# Reshaping an antibody against a cupin domain protein

The target is an (S)-ureidoglycine aminohydrolase cupin domain-containing protein from Actinomycetes.

Target sequence: MSENEALASAKTGSETVSLRHVMANTVALPQPQSKPTSRTGQMESTLSLWEAGPHTSTGVWECEPGEFTAVRDTCTEVCQILSGTATVHGDDGTSVHLAAGSLLVLPIGWRGTWVIHETIRKTYVLVGAATEPEPIAEPH

Starting antibody Fv, with each chain numbered sequentially: VH: QVQLQESGPGLVKPSQTLSLTCSFSGFSIDFFFIGIGWIRQPSGKGLEWLAYINYEDSKGYNPSLKSRLTISKDTSKNQVSLKITSVTAADTAVYFCARLTVQYFSYWGQGTLVTVSS VL: DIQMTQSTSSLSASVGDRVTITCRASQRIDNGVAWYQQKPGKAVKLLIYYNDFLYSGVPSRFSGSGSGTDYTLTISSLQQEDFATYFCQQYYSNAFTFGQGTKLEIK

Folding the sequences together gives this model.
Amino acid sequence: MSENEALASAKTGSETVSLRHVMANTVALPQPQSKPTSRTGQMESTLSLWEAGPHTSTGVWECEPGEFTAVRDTCTEVCQILSGTATVHGDDGTSVHLAAGSLLVLPIGWRGTWVIHETIRKTYVLVGAATEPEPIAEPH
Amino acid sequence: QVQLQESGPGLVKPSQTLSLTCSFSGFSIDFFFIGIGWIRQPSGKGLEWLAYINYEDSKGYNPSLKSRLTISKDTSKNQVSLKITSVTAADTAVYFCARLTVQYFSYWGQGTLVTVSS
Amino acid sequence: DIQMTQSTSSLSASVGDRVTITCRASQRIDNGVAWYQQKPGKAVKLLIYYNDFLYSGVPSRFSGSGSGTDYTLTISSLQQEDFATYFCQQYYSNAFTFGQGTKLEIK
Repeated sequence: MSENEALASAKTGSETVSLRHVMANTVALPQPQSKPTSRTGQMESTLSLWEAGPHTSTGVWECEPGEFTAVRDTCTEVCQILSGTATVHGDDGTSVHLAAGSLLVLPIGWRGTWVIHETIRKTYVLVGAATEPEPIAEPH
Repeated sequence: QVQLQESGPGLVKPSQTLSLTCSFSGFSIDFFFIGIGWIRQPSGKGLEWLAYINYEDSKGYNPSLKSRLTISKDTSKNQVSLKITSVTAADTAVYFCARLTVQYFSYWGQGTLVTVSS
Repeated sequence: DIQMTQSTSSLSASVGDRVTITCRASQRIDNGVAWYQQKPGKAVKLLIYYNDFLYSGVPSRFSGSGSGTDYTLTISSLQQEDFATYFCQQYYSNAFTFGQGTKLEIK
């Protein structure tokens, strides 16, 4: 049975919704790519696990030591650090040190800089700023 | 719901510049890991990737066509544009835009036919 | 430049069959592969990304497998709506390339 079958777990002919699962600490991530906002040439990698409509996503991310700028103009990010260390500096002058176990919320409107000291692996949930959600057909 | 729609001239004369626009809704190109890519398909042929632009304004171009391609975005209009200079009959194809999620194309438009003919 | 080869251009099968479609890369691409379904007059649909991750809303009869240079898409029990052309795409590099396509036809 492939990992996809376990993740999707949908039955033939069934309309039930299935859970998704990965081992976030250890799942292999795609080929790293240059992070565009890095000031130090950092490489990053992202595995998207799930998209729940156009405004919500979750997955696993890694980034090398160095320094990059970030903005959250269109979403709130909730993330938990699995390994590595970093310092996050908000444009408002706040500063937070991150290590394994840290739970961080970057609310919509946040801007700042990440300084990564040891390769960060994190999970993330991104929630977009929908002002009026689409009607959703409720399961009955 | 995610929707993408291509618009273009339909017919273009050789040596002119082909301009295409992707209008999209149900997502923002500024949302993390999101972008727009362009792919074309000549009649009865396979798919050929042309270009992408993403949420951080990072751009990629098909190396064999790079000197002829320009991609740009207008976030306020939810539009992405592609220009292809110096077109020939070899550029006749159906042109698709598609939402790029990280590095794969998660949703596609229906495509627009562009014919290069004198 | 990474070439993707789908050696079978067309394949005939019946409803209920198990079908496999193969794709070979000219170099190792380490799971950087996606699979797409194309039907005439319809938008292309993403089925599988990162080799074996099923995209949201795609039926569980679709699965991906493989490693290194050799990758497969499997349809475990073919349905009437599955007759289409299937493409692989590599994204190991940012110079994305597609296989030539495999057309799956009703027998």

Every structure and binding change here is a computational prediction, not a measurement.

## Design 1: light Y55W

Judged against the starting antibody, light Y55W confers no real change in predicted binding. Light Tyr55 rests against target Glu51 and hydrogen-bonds to it. Tryptophan keeps the packing but drops the bond, while light Tyr49 gains one to target Arg20, possibly compensating. The starting antibody remains the current lead.

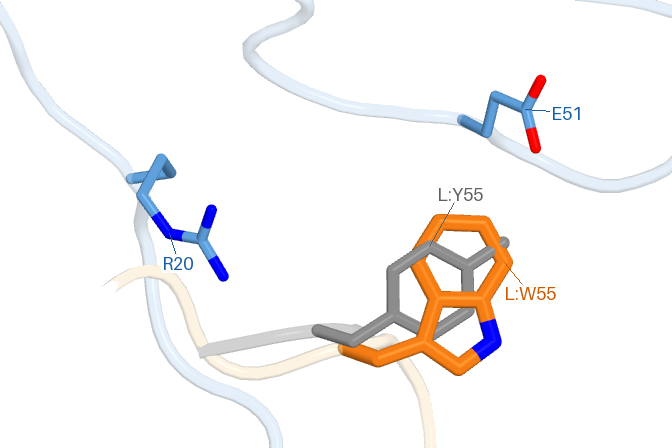
Light Y55W with target Arg20 and Glu51, showing the old side chain in gray, the new one in orange and target residues in blue. Each close-up shows one of several predicted models, with close polar atoms joined by dashes; a bond that most other predictions lack is treated as absent in the text.

## Design 2: light Y92S

The binder bearing light Y92S is predicted to perform like the current lead. In CDR-L3, Tyr92 lies against target Gln31 and hydrogen-bonds to it, whereas serine hardly reaches it. That contact appears to be worth little here, and tyrosine stays.

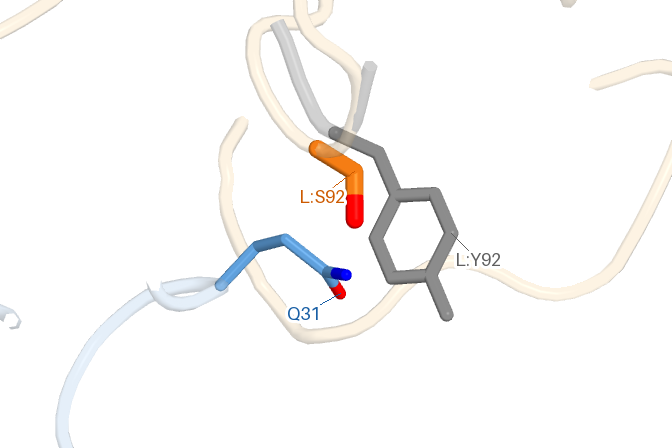
Light Y92S with target Gln31.

## Design 3: heavy G26Y

Following heavy G26Y, the target is expected to be bound about as well as before. Gly26, in CDR-H1, grazes target Pro54 and His55. The modelled pose shifts, but tyrosine only brushes Pro54, so the added ring finds little to grip. Glycine is retained.

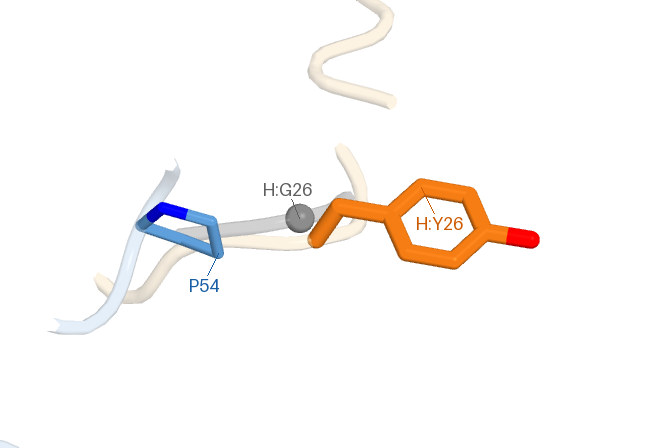
Heavy G26Y with target Pro54.

## Design 4: heavy F33H + light D30N

The heavy F33H + light D30N variant shows improved predicted binding. Heavy Phe33 sits against target Thr46, Trp61, Tyr124 and Leu126; the smaller, more polar histidine keeps only Tyr124. In CDR-L1, Asp30 has no lasting contact, but its neutral counterpart asparagine settles against target Ala28. The pose also shifts, and light Tyr50 leaves target Pro30.

Removing a charge or easing the fit could help, but neither substitution is tested alone, so neither can claim the gain. Both enter the current lead.

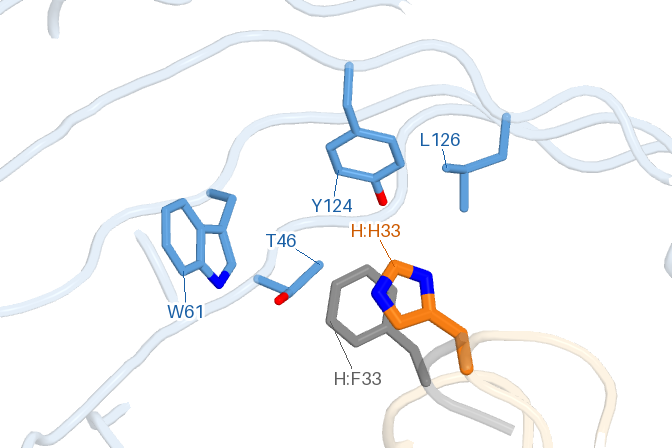
Heavy F33H with target Thr46, Trp61, Tyr124 and Leu126.

## Design 5: light G32F

Compared with the current lead, light G32F confers greatly improved binding in the model. Gly32, in CDR-L1, has no side chain and no stable hold on the target. Phenylalanine packs against the target loop residues Ala28, Leu29 and Pro30, and against Leu47 on a neighboring strand.

Covering this nonpolar patch probably drives the gain, since it shields greasy surfaces from water. Packing also appears between heavy Gln103 and target Pro30, light Tyr50 and target Val22, and light Ser60 and target Thr16. Together these seem to outweigh the hydrogen bonds lost from heavy Asp30 to target Thr74 and from light Tyr50 to target Ala28. The substitution is carried forward.

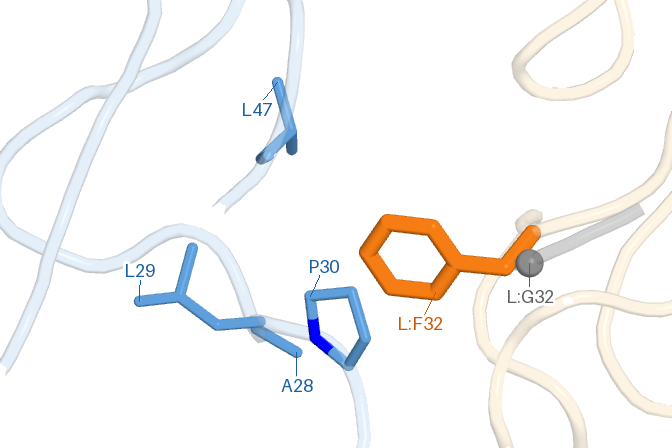
Light G32F with target Ala28, Leu29, Pro30 and Leu47.

## Design 6: heavy F32D

With heavy F32D, the binder is computed to perform on a par with the current lead. Phe32, in CDR-H1, leans on target Arg72, Cys75 and Leu126. Aspartate keeps Leu126 and forms a salt bridge with Arg72, while light Ser60 parts from target Thr16. Exchanging packing for a charge pair looks like an even trade, and the lead is unchanged.

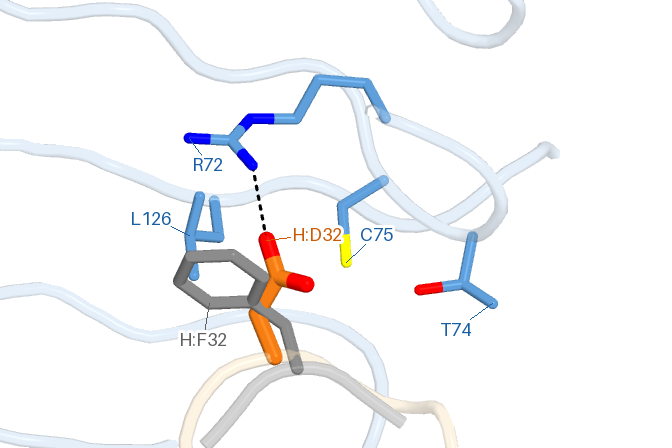
Heavy F32D with target Arg72, Thr74, Cys75 and Leu126.

## Design 7: heavy F32P

After heavy F32P, the target is predicted to be bound better than by the current lead. Proline touches target Arg72, Cys75 and Leu126, just as phenylalanine does, but its neighbors adjust. The heavy Asp30 backbone regains its hydrogen bond to target Thr74, and heavy Phe31 moves from target Pro54 and Thr74 onto Cys75 and Leu126. Farther away, light Tyr50 loses target Val22.

Proline restricts the backbone, so it may hold CDR-H1 in a shape that suits this surface. This design becomes the current lead.

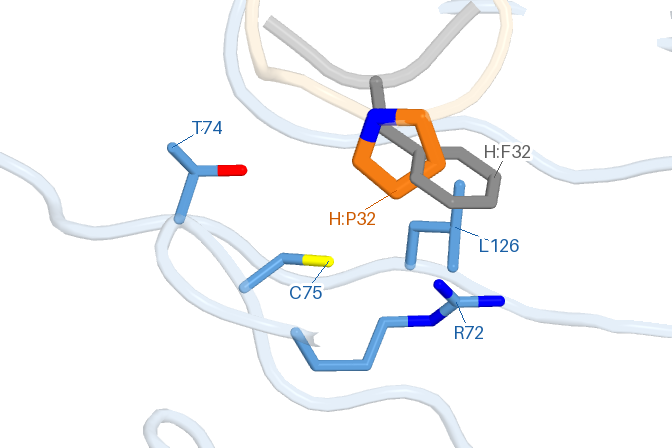
Heavy F32P with target Arg72, Thr74, Cys75 and Leu126.

## Design 8: heavy P32Y

The heavy P32Y variant shows reduced binding in the model. Tyrosine keeps proline's packing partners and adds a hydrogen bond to target Arg72. Further bonds link heavy His33 to target Tyr124 and light Ser93 to target Gln31.

However, heavy Phe31 slips from target Cys75 and Leu126 back to Thr74, and heavy His33 loses a contact it has in the lead with target Thr46. Loop shape and neighboring packing seem to matter more than extra hydrogen bonds. Proline stays.

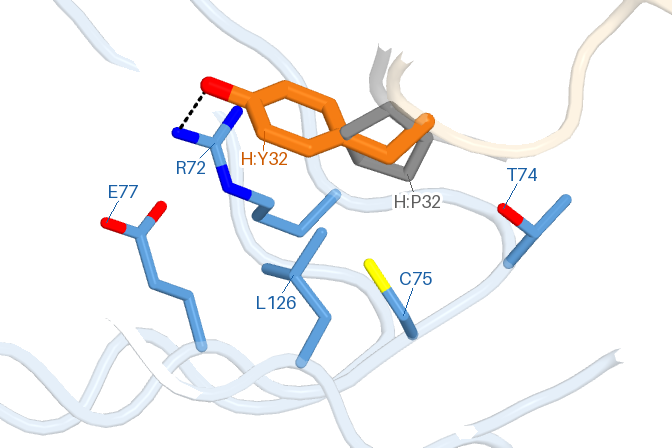
Heavy P32Y with target Arg72, Thr74, Cys75, Glu77 and Leu126.

## Design 9: heavy Q103S

Set against the current lead, heavy Q103S leaves predicted binding about the same. Gln103, in CDR-H3, rests on target Pro30, while the shorter serine makes no persistent contact. That interaction appears dispensable, but removing it brings no benefit, so glutamine remains.

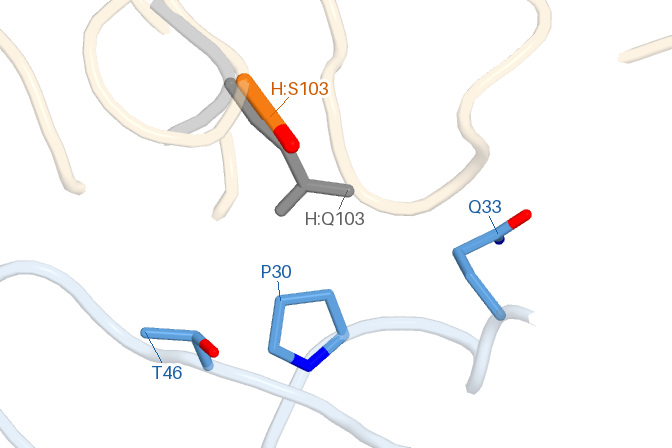
Heavy Q103S with target Pro30, Gln33 and Thr46.

## Design 10: light F32Y

The binder carrying light F32Y is expected to match the current lead. Tyrosine covers the same target patch of Ala28, Leu29, Pro30 and Leu47 and adds a hydrogen bond to the Ala28 backbone. Light Leu54 also meets target Thr16. The shared ring probably does the work, with the new bond merely replacing one to water. Phenylalanine is kept.

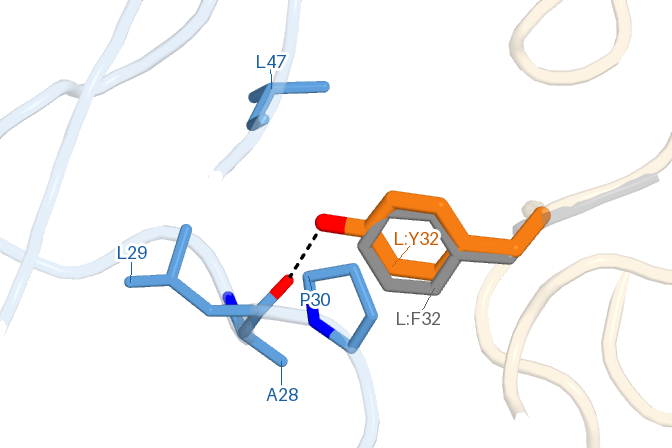
Light F32Y with target Ala28, Leu29, Pro30 and Leu47.

## Design 11: light Y91L

Following light Y91L, the model has the target bound about as well as by the current lead. Both tyrosine and leucine only skim target Pro30 from CDR-L3. Heavy Tyr104 gains a hydrogen bond to target Glu51, while heavy Tyr52 and light Asn94 lose theirs to target Gln33. These changes may cancel, and the substitution is dropped.

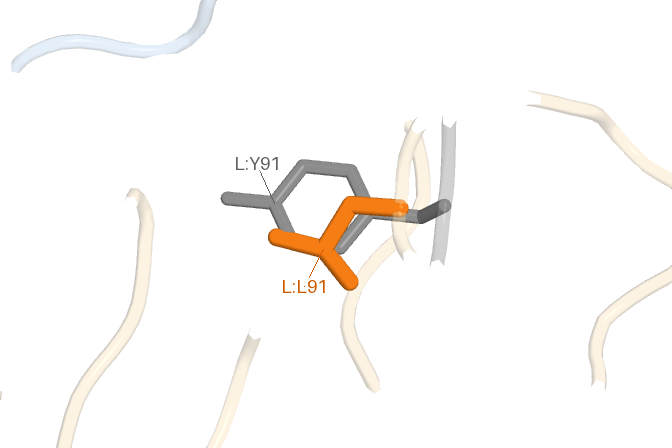
Light Y91L, with no target residue close enough to draw.

## Design 12: light A95P

The light A95P variant shows essentially unchanged computed binding. Neither residue engages the target steadily from this CDR-L3 position. Light Ser93 gains packing with target Gln31, but light Asn94 loses it with target Gln33, as do heavy Val102 and Tyr104 with target Ser48. Stiffening this loop offers no evident advantage, so alanine stays.

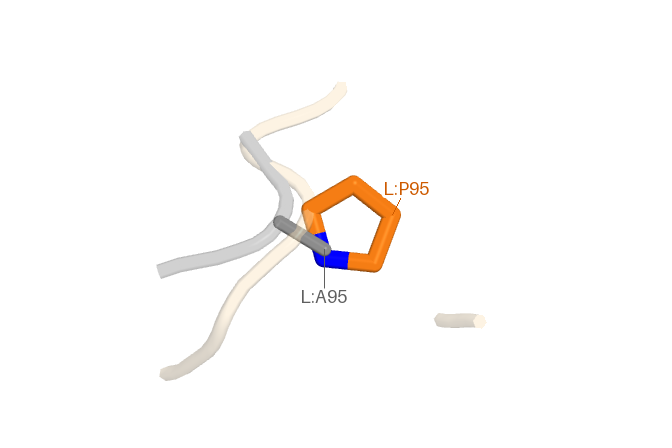
Light A95P, with no target residue near enough to show.

## Design 13: light N31L + Y91L

Relative to the current lead, light N31L + Y91L confers no appreciable change in predicted binding. Light position 31 stays clear of the target, and light position 91 still only grazes target Pro30. The hydrogen bonds rearrange as with Y91L alone, and heavy Val102 loses target Ser48. N31L therefore seems to add little, and neither substitution is adopted.

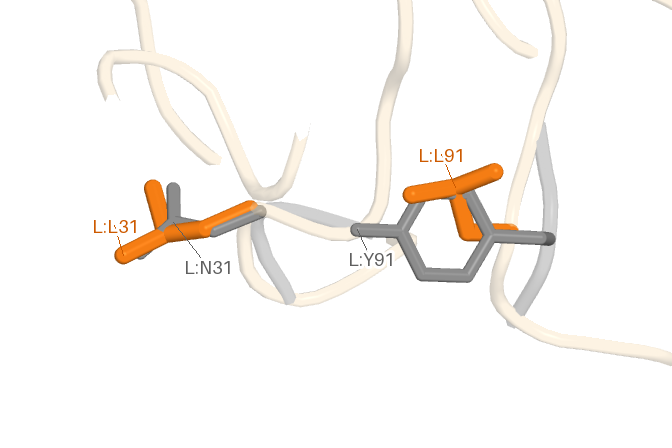
Light N31L + Y91L, with no target residue within drawing distance.

## Design 14: heavy Q103N

The binder bearing heavy Q103N performs like the current lead in the model. Where glutamine packs against target Pro30, the shorter asparagine only brushes Pro30 and Thr46. Heavy Tyr52 also loses its hydrogen bond to target Gln33. As with serine, shortening appears tolerated, and the lead stands.

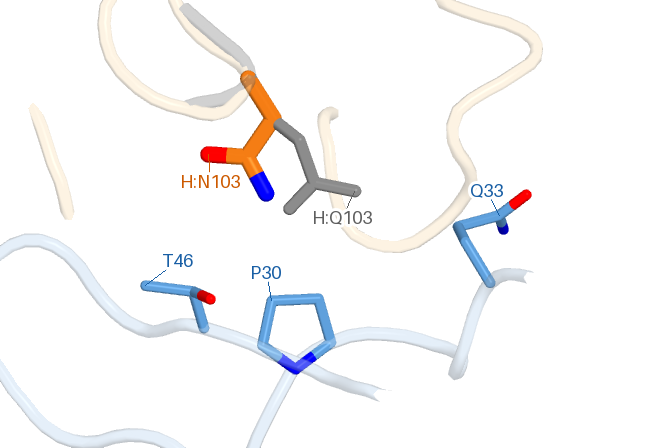
Heavy Q103N with target Pro30, Gln33 and Thr46.

## The final antibody and what the target wants

Design 7 is the best overall, combining heavy F32P + F33H with light D30N + G32F. It is predicted to bind far better than the starting antibody, and its interface is modelled with confidence.

Final sequence: VH: QVQLQESGPGLVKPSQTLSLTCSFSGFSIDFPHIGIGWIRQPSGKGLEWLAYINYEDSKGYNPSLKSRLTISKDTSKNQVSLKITSVTAADTAVYFCARLTVQYFSYWGQGTLVTVSS VL: DIQMTQSTSSLSASVGDRVTITCRASQRINNFVAWYQQKPGKAVKLLIYYNDFLYSGVPSRFSGSGSGTDYTLTISSLQQEDFATYFCQQYYSNAFTFGQGTKLEIK

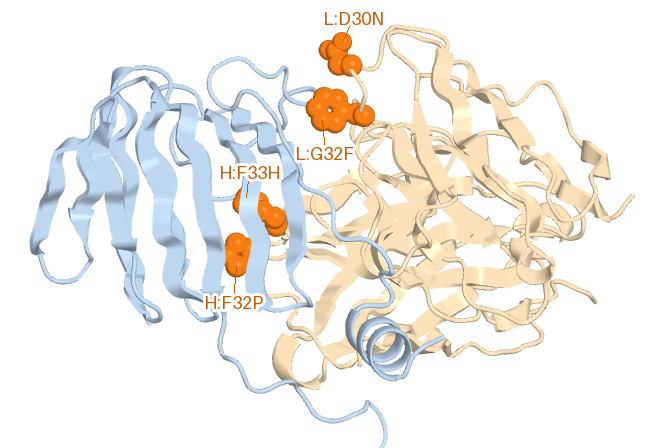
The final complex, with the target in pale blue, the antibody in pale orange and the substituted side chains as orange spheres.

Above all, the predictions favor an aromatic ring at light 32, either phenylalanine or tyrosine, over target Ala28, Leu29, Pro30 and Leu47. They also favor proline at heavy 32, with heavy Phe31 beside it on target Cys75 and Leu126. Heavy His33 and light Asn30 are supported only as a pair.

Salt bridges from heavy Arg99 to target Glu51 and from heavy Glu56 to target Lys35 appear in both the starting and final models, though their importance is untested.

The predictions argue against replacing heavy Pro32 with tyrosine, or giving up nonpolar packing to collect hydrogen bonds. They show no reward for the substitutions tried at heavy 26 and 103 or light 31, 55, 91, 92 and 95. What they favor is a binder that covers the target's nonpolar patches, with loops shaped to keep that packing in place.